Designing a minibinder for bacterial large ribosomal subunit protein uL23

The target, uL23: MNLTPYDIIIRPIITEKSSRQMENNKYTFEVNKDANKIQIKKAISEIFKVKVDSVHTIKVRSKPKRLGVHLGRSRSWKKAIVTLKPGERIEFFEGANI

The starting binder: QPLVSFIVDLPKKGEKYELKIFKINPPEEVDEDKIRYTLFIEYRKEGGKNTPTFIDVYFDKKDENITKDEIIEKVKEVFKEQKEKQ

This is the structural model for those sequences.
Amino acid sequence: MNLTPYDIIIRPIITEKSSRQMENNKYTFEVNKDANKIQIKKAISEIFKVKVDSVHTIKVRSKPKRLGVHLGRSRSWKKAIVTLKPGERIEFFEGANI
Amino acid sequence: QPLVSFIVDLPKKGEKYELKIFKINPPEEVDEDKIRYTLFIEYRKEGGKNTPTFIDVYFDKKDENITKDEIIEKVKEVFKEQKEKQ
């Protein structure tokens, strides 16, 4: 079964930490939990037309969280930190997360 | 191969953009009262190169029966708002 690059790379993760990591050419994404580093590297290269140096994946575990006065749980997901080769950049849509 | 493409006109800036939506992610509940759709898009200024990116659009949880057309219209609104800030 073939996953498209758009099925592998789900969304960018934009936080204070990930934004600082962009200064070091590191970009953080949520990725398909079944995707391996090779698939992620290929997908980023195809989508953004950039050369990828390395990929590091992290499984983010479900955590209890408060929803107003109620308790719930965050879902587990897979994070990928993608390091681009020198001179490569990805620009995200600024201000879209208001 | 895009799901849809359309023009966003920014007359105050004299700019037109072509947007192409390639994927609409399933809805994700965020905060206690919001639903987020993340879309993979490409956009280009008329005559320019395509820029791939992601865009998030938000709906209230109480909004029921959110249609693809409503998502597309929200994308247009969000894109226009962002470009007008520039």
């Amino acid at each position: 079964m073939n996953l498209t690059p758009y099925d592998i790379i789900i969304r960018p993760i934009i936080t204070e930490k990930s934004s600082r990591q962009m200064e070091n050419n590191k970009y953080t994404f949520e990725v398909n939990k079944d995707a391996n580093k090779i698939q992620i590297k290929k997908a980023i290269s195809e989508i953004f037309k950039v050369k990828v140096d390395s990929v590091h994946t992290i499984k983010v575990r479900s955590k209890p969280k408060r929803l107003g006065v109620h308790l719930g749980r965050s879902r587990s997901w897979k994070k990928a930190i993608v390091t681009l080769k020198p001179g490569e950049r990805i620009e995200f849509f600024e201000g879209a997360n208001i | 191969q895009p799901l849809v493409s359309f023009i966003v006109d920014l007359p105050k800036k004299g700019e037109k953009y072509e947007l192409k939506i390639f994927k609409i992610n399933p809805p994700e509940e965020v905060d206690e009262d919001k639903i987020r759709y993340t879309l993979f898009i490409e956009y280009r200024k008329e005559g320019g190169k395509n820029t791939p990116t992601f865009i998030d659009v938000y709906f209230d949880k109480k909004d029921e029966n959110i249609t693809k057309d409503e998502i597309i219209e929200k994308v247009k609104e969000v894109f226009k708002e962002q470009k007008e800030k520039q």

All structures and binding effects described here were predicted by computation, and none were measured.

1. The first mutant, with F40->Y and F79->Y in the binder, was predicted to bind more weakly than the starting design. F40 had rested against target Y6 and I47, and F79 against target F93. The added hydroxyls may have been awkward to bury, but the mutant could not be placed reliably enough to tell.

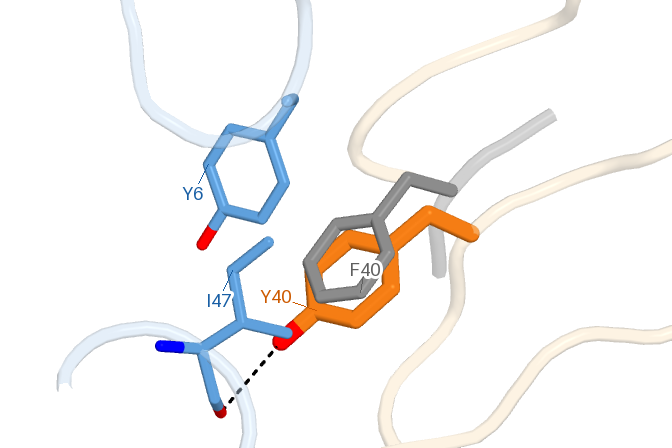
F40->Y near target Y6 and I47, with the old side chain gray, the new one orange and target residues blue. These views use one predicted model apiece and draw its polar contacts as dashes; some don't hold up in repeat predictions, and the text doesn't count them.

2. Following F40->D and Q82->Y, the modelled complex showed severely impaired binding, with no dependable arrangement. Binder Q82, on the helix, had touched target F93 and E94. Putting a charge beside the target's greasy I47 was a plausible cause, though the bulky tyrosine could have contributed.

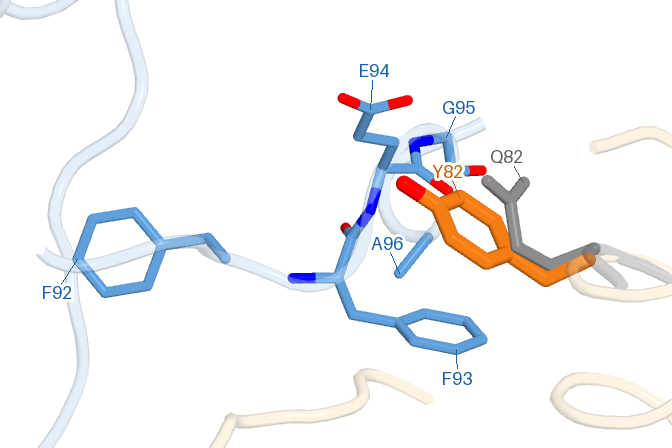
Q82->Y, laid onto the earlier design's pose, beside target F92 through A96.

3. Given F22->L and F40->W, the binder was expected to bind about as well as before. L22 kept the contact with target Y6, and the larger W40 additionally reached target I9 and F48. Binder K23, however, lost its hold on target Y6, so gains and losses may have cancelled. Neither mutation was kept.

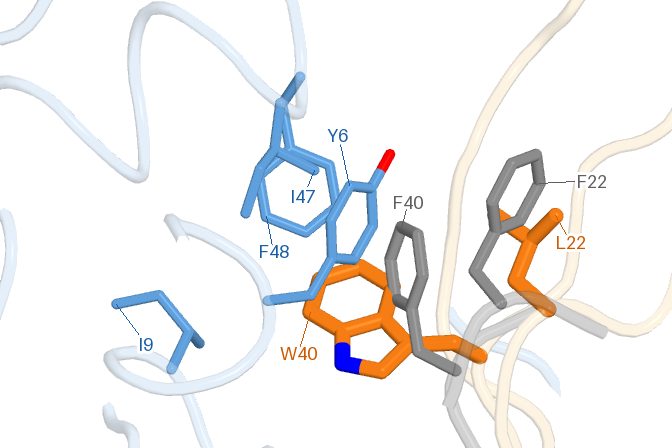
F40->W and F22->L with target Y6, I9, I47 and F48.

4. The T53->S and Q82->L mutant was set against the working design, still the original, and its predicted binding was indistinguishable. Serine preserved threonine's hydrogen bond to the backbone of target F93, while L82 stayed against that residue and traded target E94 for G95 and I98. This pair was also left behind.

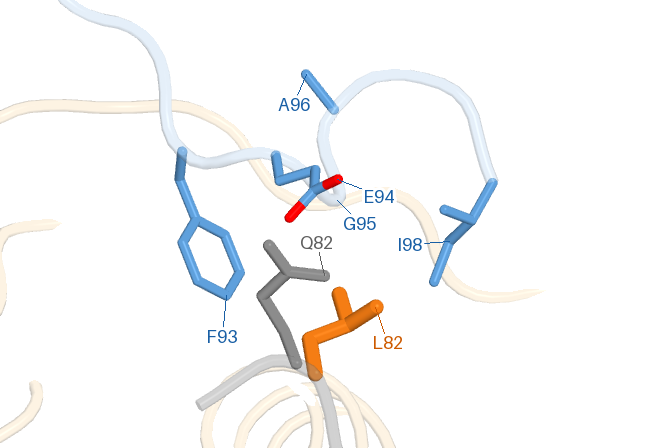
Q82->L among target F93, E94, G95, A96 and I98.

5. Predicted binding after K23->M and Y43->L was sharply reduced. Binder K23 had formed a salt bridge with target D7 and a hydrogen bond to the backbone of target Y6, while Y43 lay against target F93. The mutations removed both a charge and an aromatic ring, and no trustworthy structure emerged to suggest which mattered more.

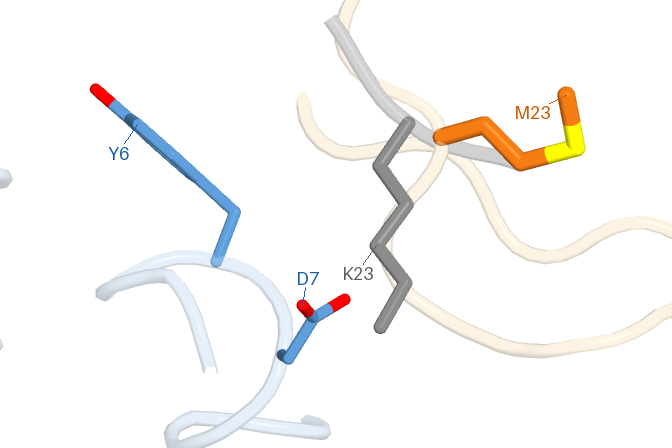
K23->M beside target Y6 and D7.

6. All told, the F40->V and F79->I mutant was computed to bind more weakly. Its position on the target was uncertain, but these smaller, branched side chains may have fallen short of target Y6, I47 and F93, which the phenylalanines had reached.

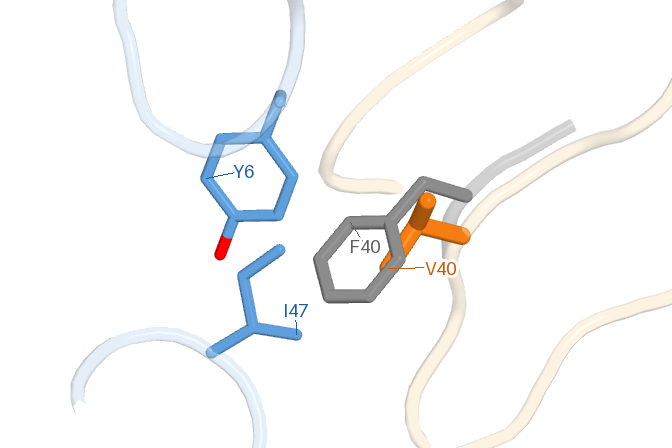
F40->V with target Y6 and I47.

7. Following F40->L alone, the complex showed improved predicted binding, and this mutant became the working design. Leucine met target Y6 and I47 just as phenylalanine had, while binder K23 lost its salt bridge to target D7. The contacts did not explain the gain, though leucine may have fitted the space more comfortably.

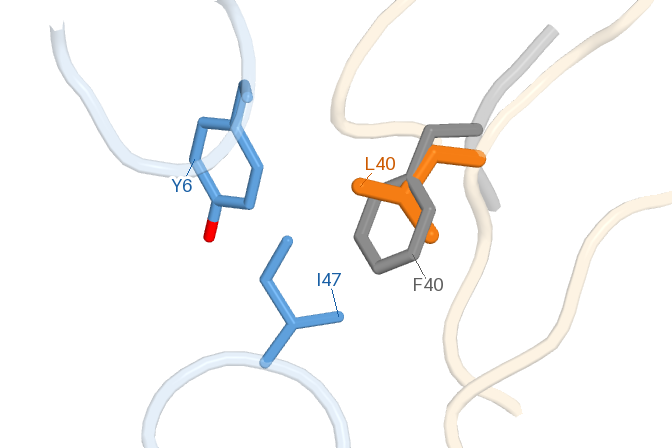
F40->L with target Y6 and I47.

8. With P52->A and D56->N added, the binder was expected to bind better, and both were carried forward. A52 kept proline's contact with target I47 but not F48. Where D56 had leaned on target A96, N56 hydrogen-bonded to target E94 and paired its backbone with target F93 and G95. Binder F54 also gained a backbone bond to target F93 and contacts with F29 and F92. Removing a negative charge near target E94 may have let the chains zip together, although neither mutation was tried alone.

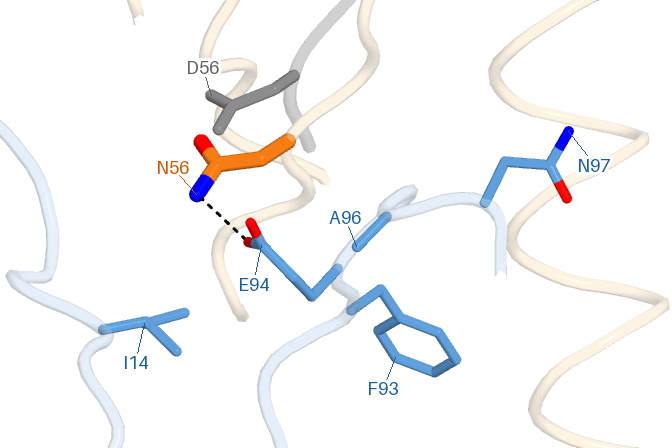
D56->N near target I14, F93, E94, A96 and N97.

9. Set against the new working design, the N56->W and Q86->Y mutant was far inferior in predicted binding. W56 retained the backbone pairing and touched more of the target, including P12, I14 and F92, but gave up the hydrogen bond to E94. Y86 lost glutamine's bond to target E91. Extra hydrophobic contact apparently could not replace these polar links.

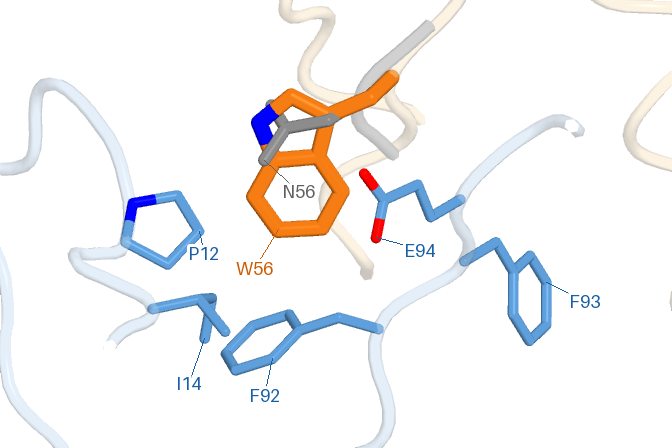
N56->W among target P12, I14, F92, F93 and E94.

10. Modelled binding after F22->L and A52->Q was improved, and both joined the working design. Binder F22 no longer had a consistent target contact, and L22 only grazed target Y6. Q52 kept alanine's contact with target I47 while extending to lie against Y6 and hydrogen-bond with it, suggesting that a longer, polar-tipped side chain suited this spot.

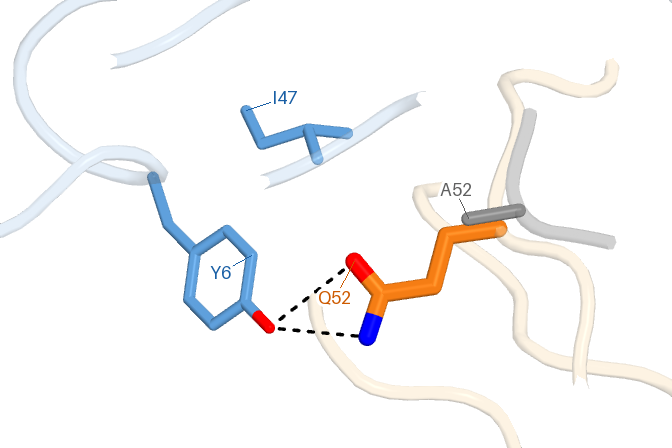
A52->Q beside target Y6 and I47.

11. Overall, the L22->K and Q52->A mutant was predicted to bind more weakly. K22 settled against target Y6, whereas A52 touched target I47 and F48 but lost the hydrogen bond to Y6. This fitted a useful role for glutamine, although position 22 had again changed alongside it.

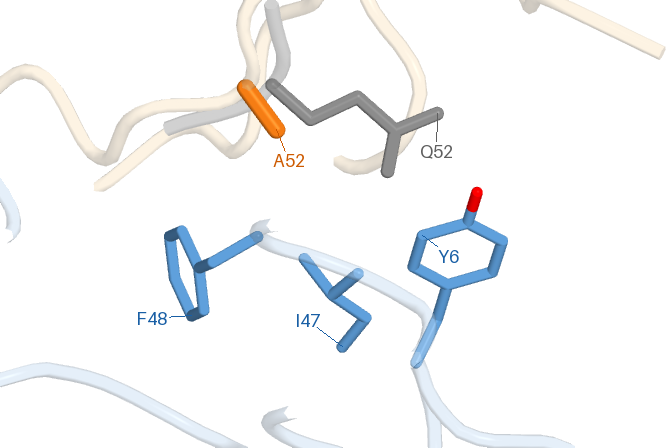
Q52->A with target Y6, I47 and F48.

12. Following Y58->D, the computed complex showed impaired binding. Binder Y58 had hydrogen-bonded to target E94 and covered both E94 and G95, while aspartate made no lasting contact. It was probably too short, and its charge may have been unwelcome near the target's glutamate.

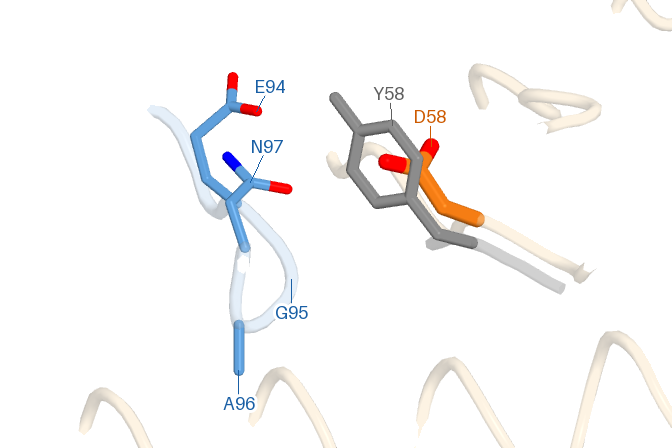
Y58->D near target E94 through N97.

13. Given V78->L, the binder was expected to bind far worse. V78, on the helix, had sat against target F93 and G95, and leucine added E94. Yet binder Q82 lost its hydrogen bonds to the target backbone at F92 and E94, and binder K83 lost its salt bridge to target E91. One extra carbon may have nudged the helix out of position.

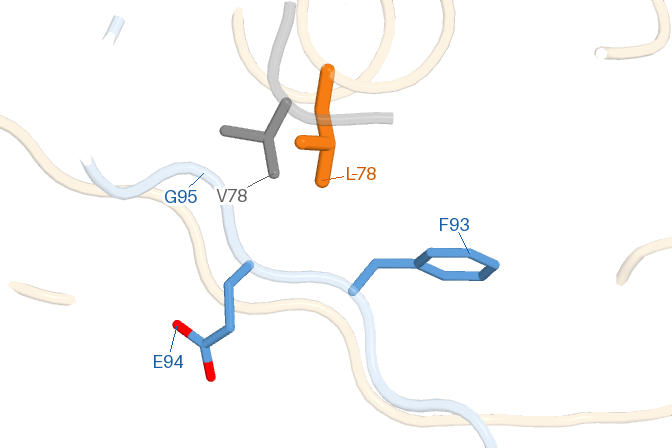
V78->L beside target F93, E94 and G95.

14. Compared with the working design, the Y43->R and F54->V mutant had much poorer predicted binding and no well-defined placement. Binder F54 had nestled among target I9, I10, R11, P12, F48 and F92, and Y43 had flanked target F93. Valine probably underfilled that pocket, while arginine brought charge to a hydrophobic contact. Either could have been responsible.

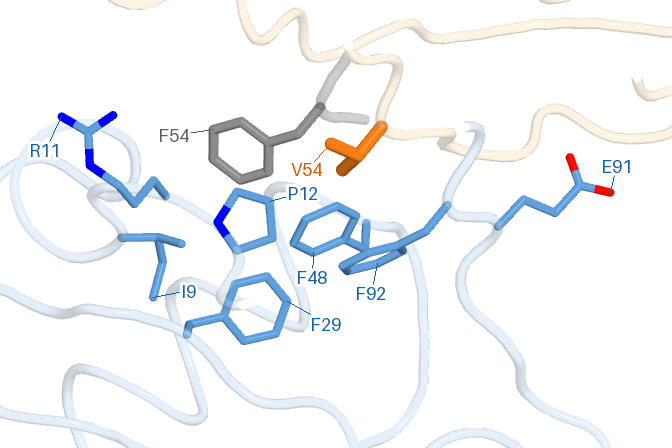
F54->V among target I9, R11, P12, F29, F48, E91 and F92.

15. Computed binding after T53->S and Q86->H was greatly reduced. S53 kept threonine's hydrogen bond to the backbone of target E91 and its contact with F93, but H86 lost glutamine's bond to target E91. Serine had been tolerated in the fourth mutant, which pointed toward position 86 without proving it the cause.

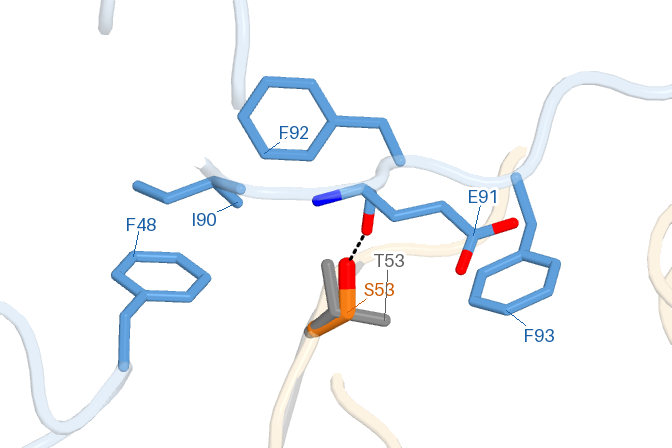
T53->S with target F48 and I90 through F93.

16. All told, the D31->S and F54->H mutant was predicted to bind far more weakly. Binder position 31, in a loop, had no stable target contact before or after. H54 preserved the backbone bond to target F93 but, of the pocket residues, touched only P12. The smaller, more polar ring was the likelier cause.

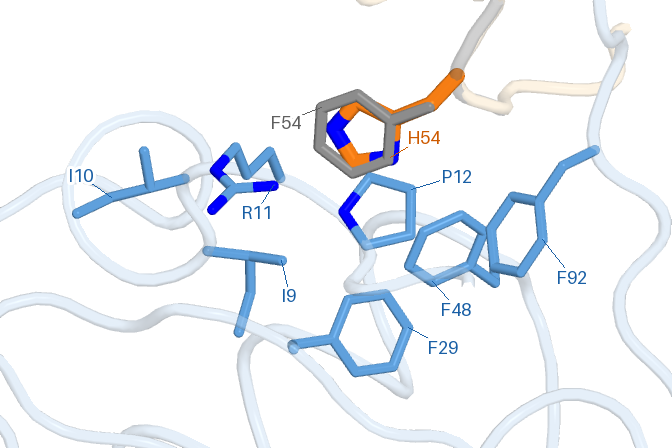
F54->H among target I9 through P12, F29, F48 and F92.

The best design overall was the tenth mutant, which carried F22->L, F40->L, P52->Q and D56->N relative to the start. It was predicted to bind far better than the starting binder, with a confidently modelled interface.

Its sequence: QPLVSFIVDLPKKGEKYELKILKINPPEEVDEDKIRYTLLIEYRKEGGKNTQTFINVYFDKKDENITKDEIIEKVKEVFKEQKEKQ

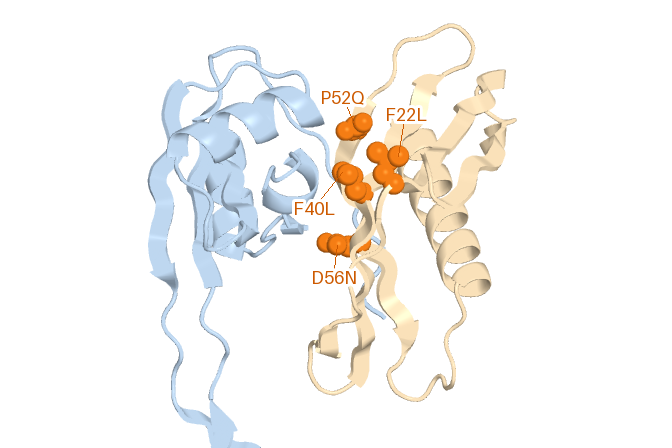
The whole final complex, with the target pale blue, the binder pale orange and side chains that differ from the start as orange spheres.

The predictions favored a binder strand whose backbone paired with the target's loop at F93 and G95. Along that strand, they favored a large hydrophobic ring at 54 to fill the neighboring pocket, a neutral amide at 56 and a tyrosine at 58 to bond with target E94, and glutamine at 52 to reach target Y6. Nearby, leucine was the preferred side chain at binder position 40.

Binder Y43, I55, V78 and F79 gave target F93 a largely hydrophobic cradle, while polar Q82, K83 and Q86 held the target's backbone and its E91. The predictions argued against extra bulk at binder position 78, a smaller or more polar residue at 54, acidic side chains near target E94, and trading hydrogen bonds for more hydrophobic contact.